# Fitting a nanobody to a charged sheet on superoxide dismutase

How does a binder get a grip on a surface crowded with long, flexible, charged side chains? This site on Cu-Zn superoxide dismutase consists mostly of beta strands, where lysines and arginines lie beside a glutamate, a leucine and tyrosines. Its charged groups are comfortable in water, and a binder has to compensate for any water it displaces.

The target sequence is: SITIKHLCSKIDADKPQVTGQVLFRQSYSYGRLEALFYLDGFPLDNNQSSRAIHIHELGDLSNGCDSTGGHYNPFRVNHPRHPGDFGNFLPKEGKIRKYKTNLFATIFGPYSIMGRSVVIHEQEDDMGKGNNKASLENGNAGKRLACCVIGISNKNLPKCQLQPGQHKATQAVLLPTKIYG

The starting nanobody is: EVQLVESGGGLVQPGGSLRLSCAASGFTGGFYASYWVRQAPGKGLEWVATIIASDGFTYYVDSVKGRFTISRDNAKKSLYLQMNSLRAEDTAVYYCARAGPNATEYDFLDPSFDYRGQGTLVTVSS

Residues are numbered sequentially along each chain, without an antibody numbering scheme. The structures are computed, and so is every verdict on whether a mutation helps, harms or maintains binding; nothing here is measured. Each mutant is built on the best design so far and compared with it.

## 1. What does D107E do in the binder's CDR3 loop?

It ranks far worse than the starting design. Binder D107 forms a salt bridge with target K92 and rests against target K98, but with glutamate the model cannot place the nanobody reliably. The charge is unchanged, so the extra methylene may be a poor fit here. D107 stays.

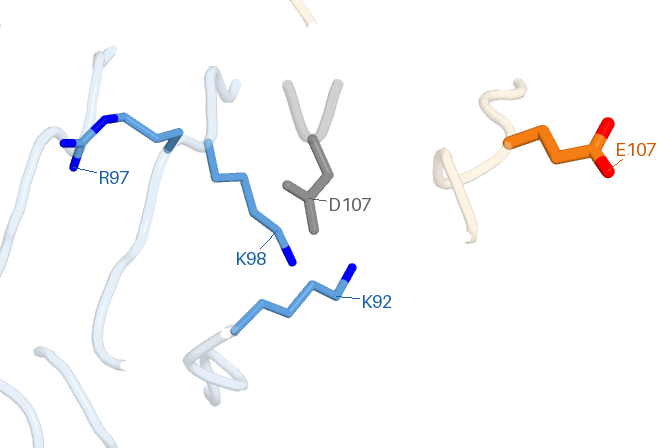
D107E laid onto the earlier design's pose, with the old side chain in gray, the new one in orange and target K92, R97 and K98 in blue. Throughout, dashed lines are the polar contacts of just the one model drawn; some don't hold up in repeat predictions, and the text doesn't count them.

## 2. How does the same swap fare in CDR2, as D55E?

D55E ranks better and is carried forward in the best design so far. The aspartate lies against target R25 and forms a salt bridge with it, while the glutamate keeps only the bridge. Its longer reach may allow a more comfortable pairing, though the contacts alone do not explain the gain.

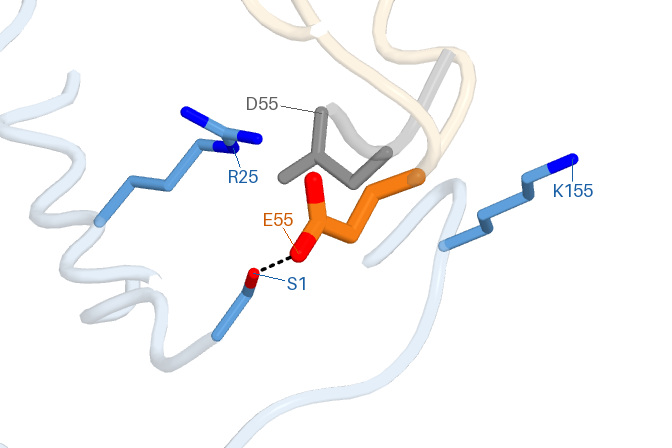
D55E with target S1, R25 and K155, the old binder laid onto the new pose.

## 3. What happens with the small, neutral side chain of D107T?

This mutant comes out far behind in the prediction and is dropped. Where aspartate pairs with target K92, threonine yields no dependable binding arrangement. It is similar in size but branched and uncharged, which suggests that compactness alone is not enough.

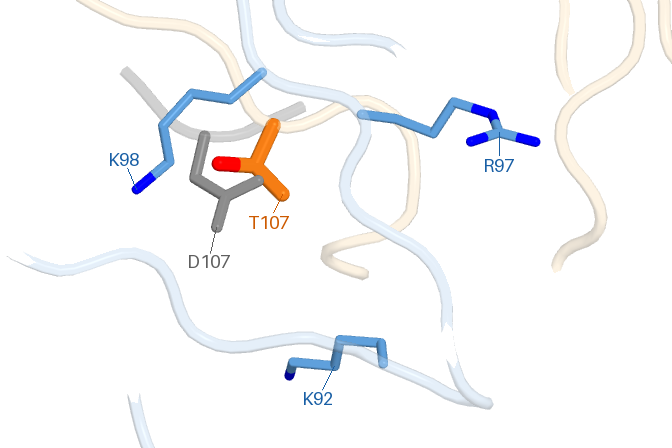
D107T with target K92, R97 and K98.

## 4. What comes of adding bulk to CDR1 with A33W?

The ranking hardly moves, so alanine stays. Binder A33 has no consistent contact with the target, whereas tryptophan reaches target Y99. Meanwhile, binder D107 loses its contact with target K98, and the gain and loss may offset each other.

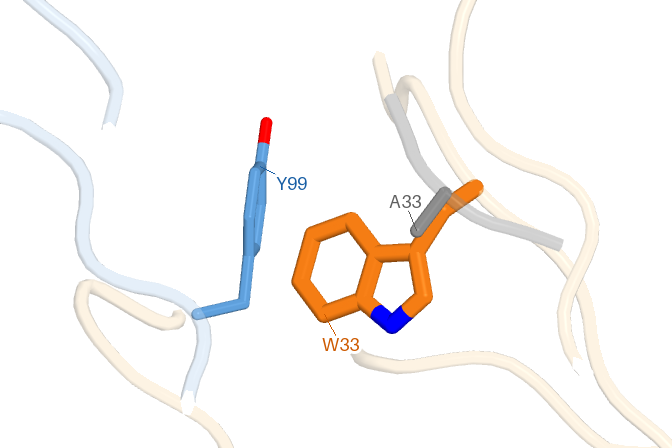
A33W with target Y99.

## 5. Does another acid in CDR3, T104D, make a difference?

T104D ranks about the same and is not kept. Both residues hydrogen-bond through their backbone to target T101, and only threonine also touches target N102. Main-chain bonding can survive a side-chain swap, which probably explains the tolerance.

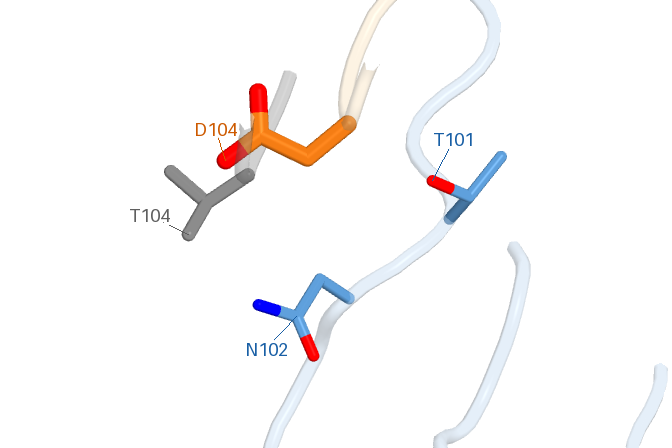
T104D with target T101 and N102.

## 6. How does the model respond to the charge reversal E105R?

By the model, this mutant is far less likely to bind. In CDR3, E105 lies along target K98 and K100 and forms salt bridges with them. With arginine, no trustworthy complex emerges, plausibly because a positive side chain now faces positive lysines. The glutamate is retained.

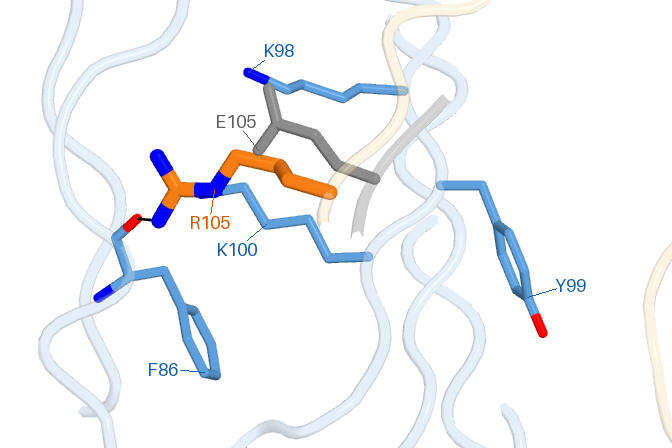
E105R with target F86, K98, Y99 and K100.

## 7. What is the effect of A53T in CDR2?

The prediction comes out roughly level, and A53 remains. The alanine only grazes target R25, and threonine finds no lasting partner. Binder E55 also loses its salt bridge to R25, so that bridge may matter less than the lysine pairings in CDR3.

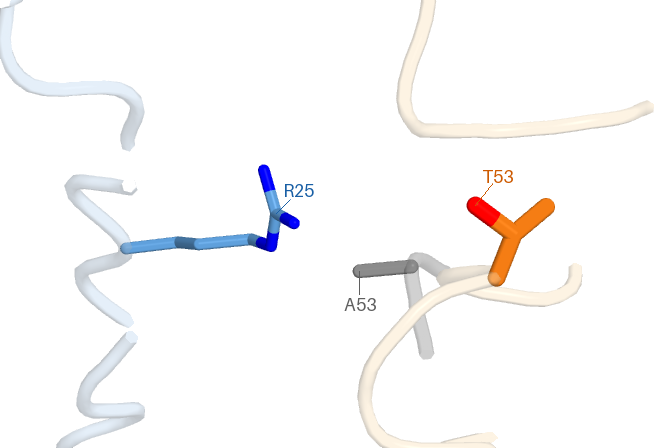
A53T with target R25.

## 8. What if L109Q makes a CDR3 leucine polar?

The mutant is about as likely to bind, by the model, and leucine is kept. Both side chains lie against target K92, K95 and R97, and glutamine adds a hydrogen bond to the K95 backbone. That bond may do little more than repay the cost of taking an amide out of water.

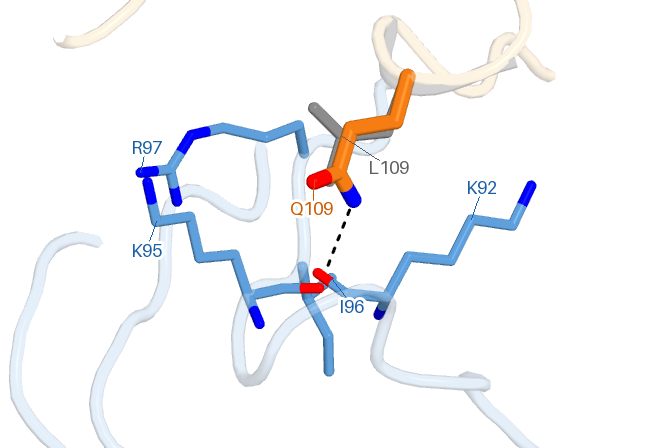
L109Q with target K92, K95, I96 and R97.

## 9. Does it matter if G56D gives a CDR2 glycine a side chain?

G56D leaves the ranking essentially unchanged and is set aside. Neither glycine nor aspartate makes a sustained contact with the target. Even near a positively charged surface, an added acid seems to offer little without a partner in reach.

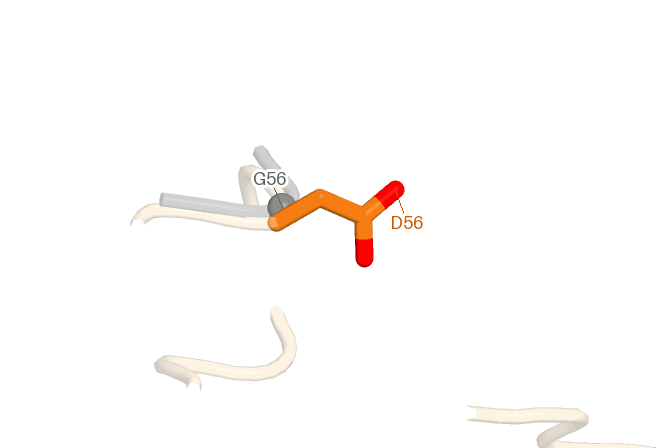
G56D, the old binder laid onto the new pose, with no target residue close enough to be drawn.

## 10. How does a large ring fare in D107W?

It ranks far worse, and the aspartate stays. The model no longer settles on a credible pose, so there are no new contacts to interpret. Tryptophan cannot reproduce the salt bridge to target K92, and its bulk may be hard to accommodate beside target K98.

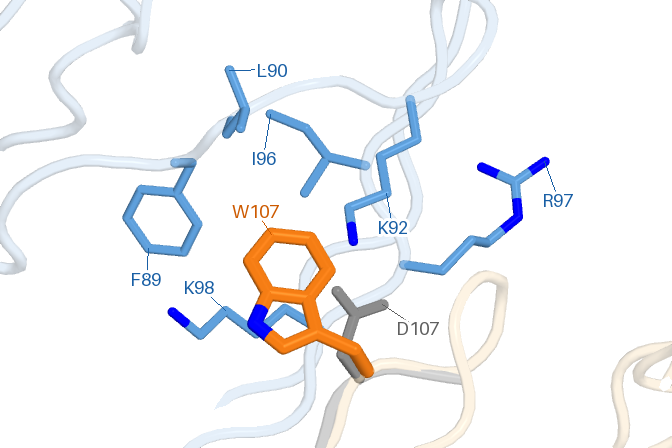
D107W with nearby target residues, including K92, R97 and K98.

## 11. What follows when F57S removes a ring from CDR2?

F57S comes out about even in the prediction and is not adopted. In the best design so far, F57 merely brushes target T3, and serine makes no regular contact at all. The phenyl ring apparently contributes little that could be lost.

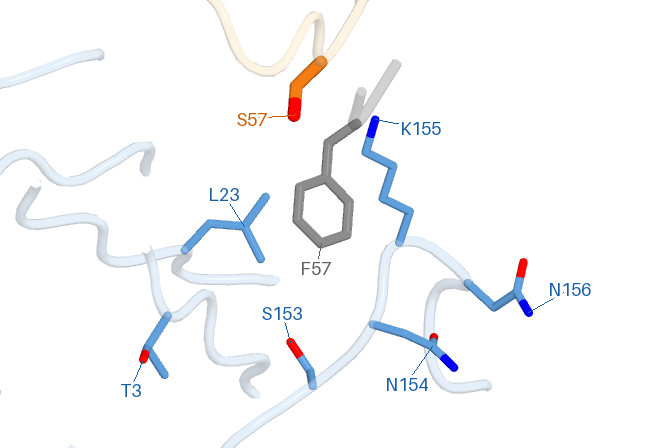
F57S with nearby target residues, including T3, L23 and K155.

## 12. What does a longer acid do in D110E?

It ranks much the same, so D110 is retained. Either acid at this CDR3 position sits against target K92 and forms a salt bridge with it, suggesting more freedom here than at binder position 107. Elsewhere, the bridge from binder E55 to target R25 disappears, again without an evident penalty.

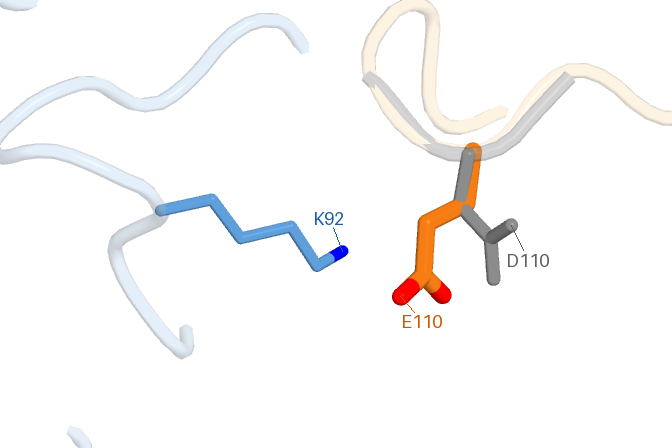
D110E with target K92.

## 13. Where does D107Y land in the ranking?

It falls far behind the best design so far and is discarded. Tyrosine offers a hydroxyl but no negative charge for target K92, and the nanobody's placement becomes uncertain. Taken with glutamate, threonine and tryptophan, this suggests that the position needs both a negative charge and a short side chain.

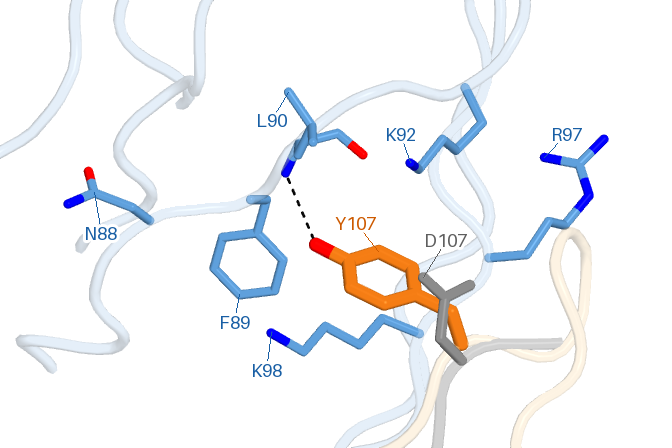
D107Y with nearby target residues, including K92, R97 and K98.

## 14. What changes when Y106L replaces a ring in CDR3?

The predicted likelihood of binding is about the same, and tyrosine stays. Leucine preserves the main-chain hydrogen bond to target Y99 and also nestles against that residue. As at binder position 104, the backbone appears to supply the important interaction.

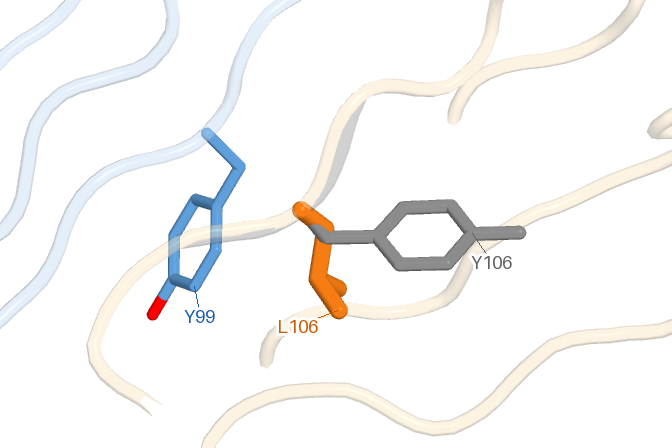
Y106L with target Y99.

## 15. How does the branched side chain of F57I compare?

F57I ranks about level with the best design so far and is not carried forward. The faint contact with target T3 gives way to one with target L175. The nanobody also shifts, bringing binder Y32 against target R25 and E34, but the rearrangement brings no clear predicted advantage.

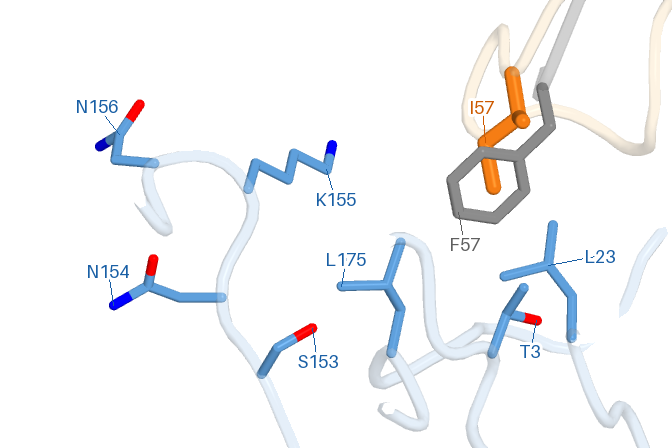
F57I with nearby target residues, including T3, K155 and L175.

## 16. What does adding a hydroxyl through F57Y do?

This mutant comes out far ahead in the prediction and becomes the best design so far. Where phenylalanine only skims target T3, tyrosine lies against target R25 and hydrogen-bonds to it. Binder Y32 also gains a hydrogen bond to target E34.

Phenylalanine has the ring, serine a hydroxyl and isoleucine hydrophobic bulk, yet they rank alike. The benefit therefore seems to come from a ring that holds a hydroxyl within reach of the arginine, perhaps helped by the new bond from Y32.

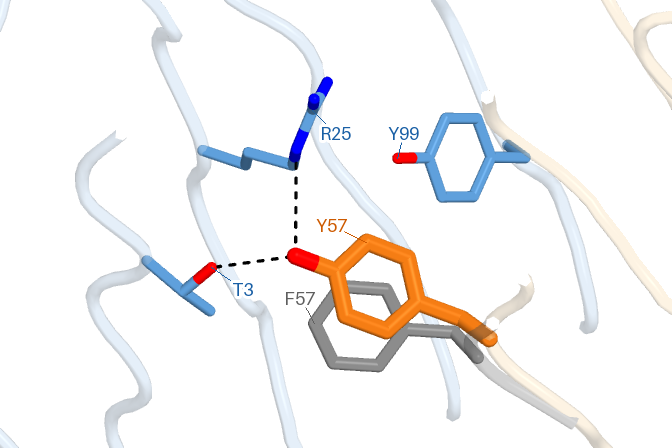
F57Y with target T3, R25 and Y99, the old binder laid onto the new pose.

## What does this target want from a binder?

The best design overall carries D55E and F57Y. It ranks far better than the starting nanobody, and its interface is predicted with confidence.

Its sequence is: EVQLVESGGGLVQPGGSLRLSCAASGFTGGFYASYWVRQAPGKGLEWVATIIASEGYTYYVDSVKGRFTISRDNAKKSLYLQMNSLRAEDTAVYYCARAGPNATEYDFLDPSFDYRGQGTLVTVSS

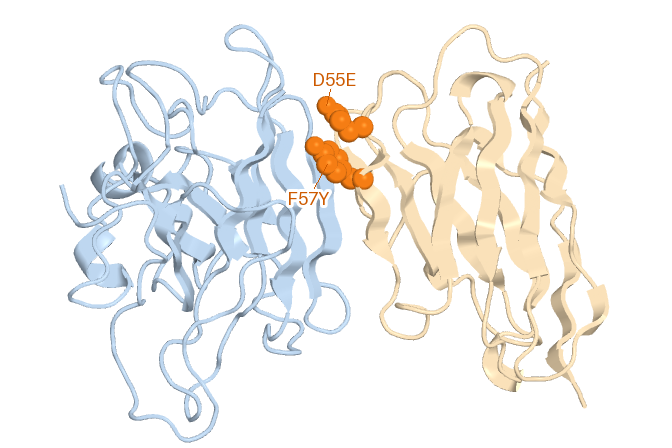
The whole final complex, with the target in pale blue, the binder in pale orange and the side chains changed by D55E and F57Y as orange spheres.

The predictions favor a CDR3 that pairs with the target's backbone and presents acids to its lysines. Binder T104, Y106 and F108 make main-chain hydrogen bonds to target T101, Y99 and R97, respectively. The ring-bearing F108, which was never varied, also contacts target L36 and Y99. The preferred acids are a short aspartate at 107 for target K92 and a glutamate at 105 for target K98 and K100, although only arginine was compared at 105.

In CDR2, the model prefers glutamate at 55 and tyrosine at 57, both engaging target R25. Around them, binder I52 and Y59 cover target Y99 and L36, while Y32 in CDR1 bonds to target E34. These supporting positions were not mutated.

The changes to avoid, by the predictions, are replacing binder D107, even with glutamate, and putting a positive charge at 105. The substitutions tried at binder positions 33, 53, 56, 104, 106, 109 and 110 are tolerated but bring no clear gain. On this surface, the model appears to reward charge and hydrogen bonding mainly where the side chain has the length and shape to meet a particular partner.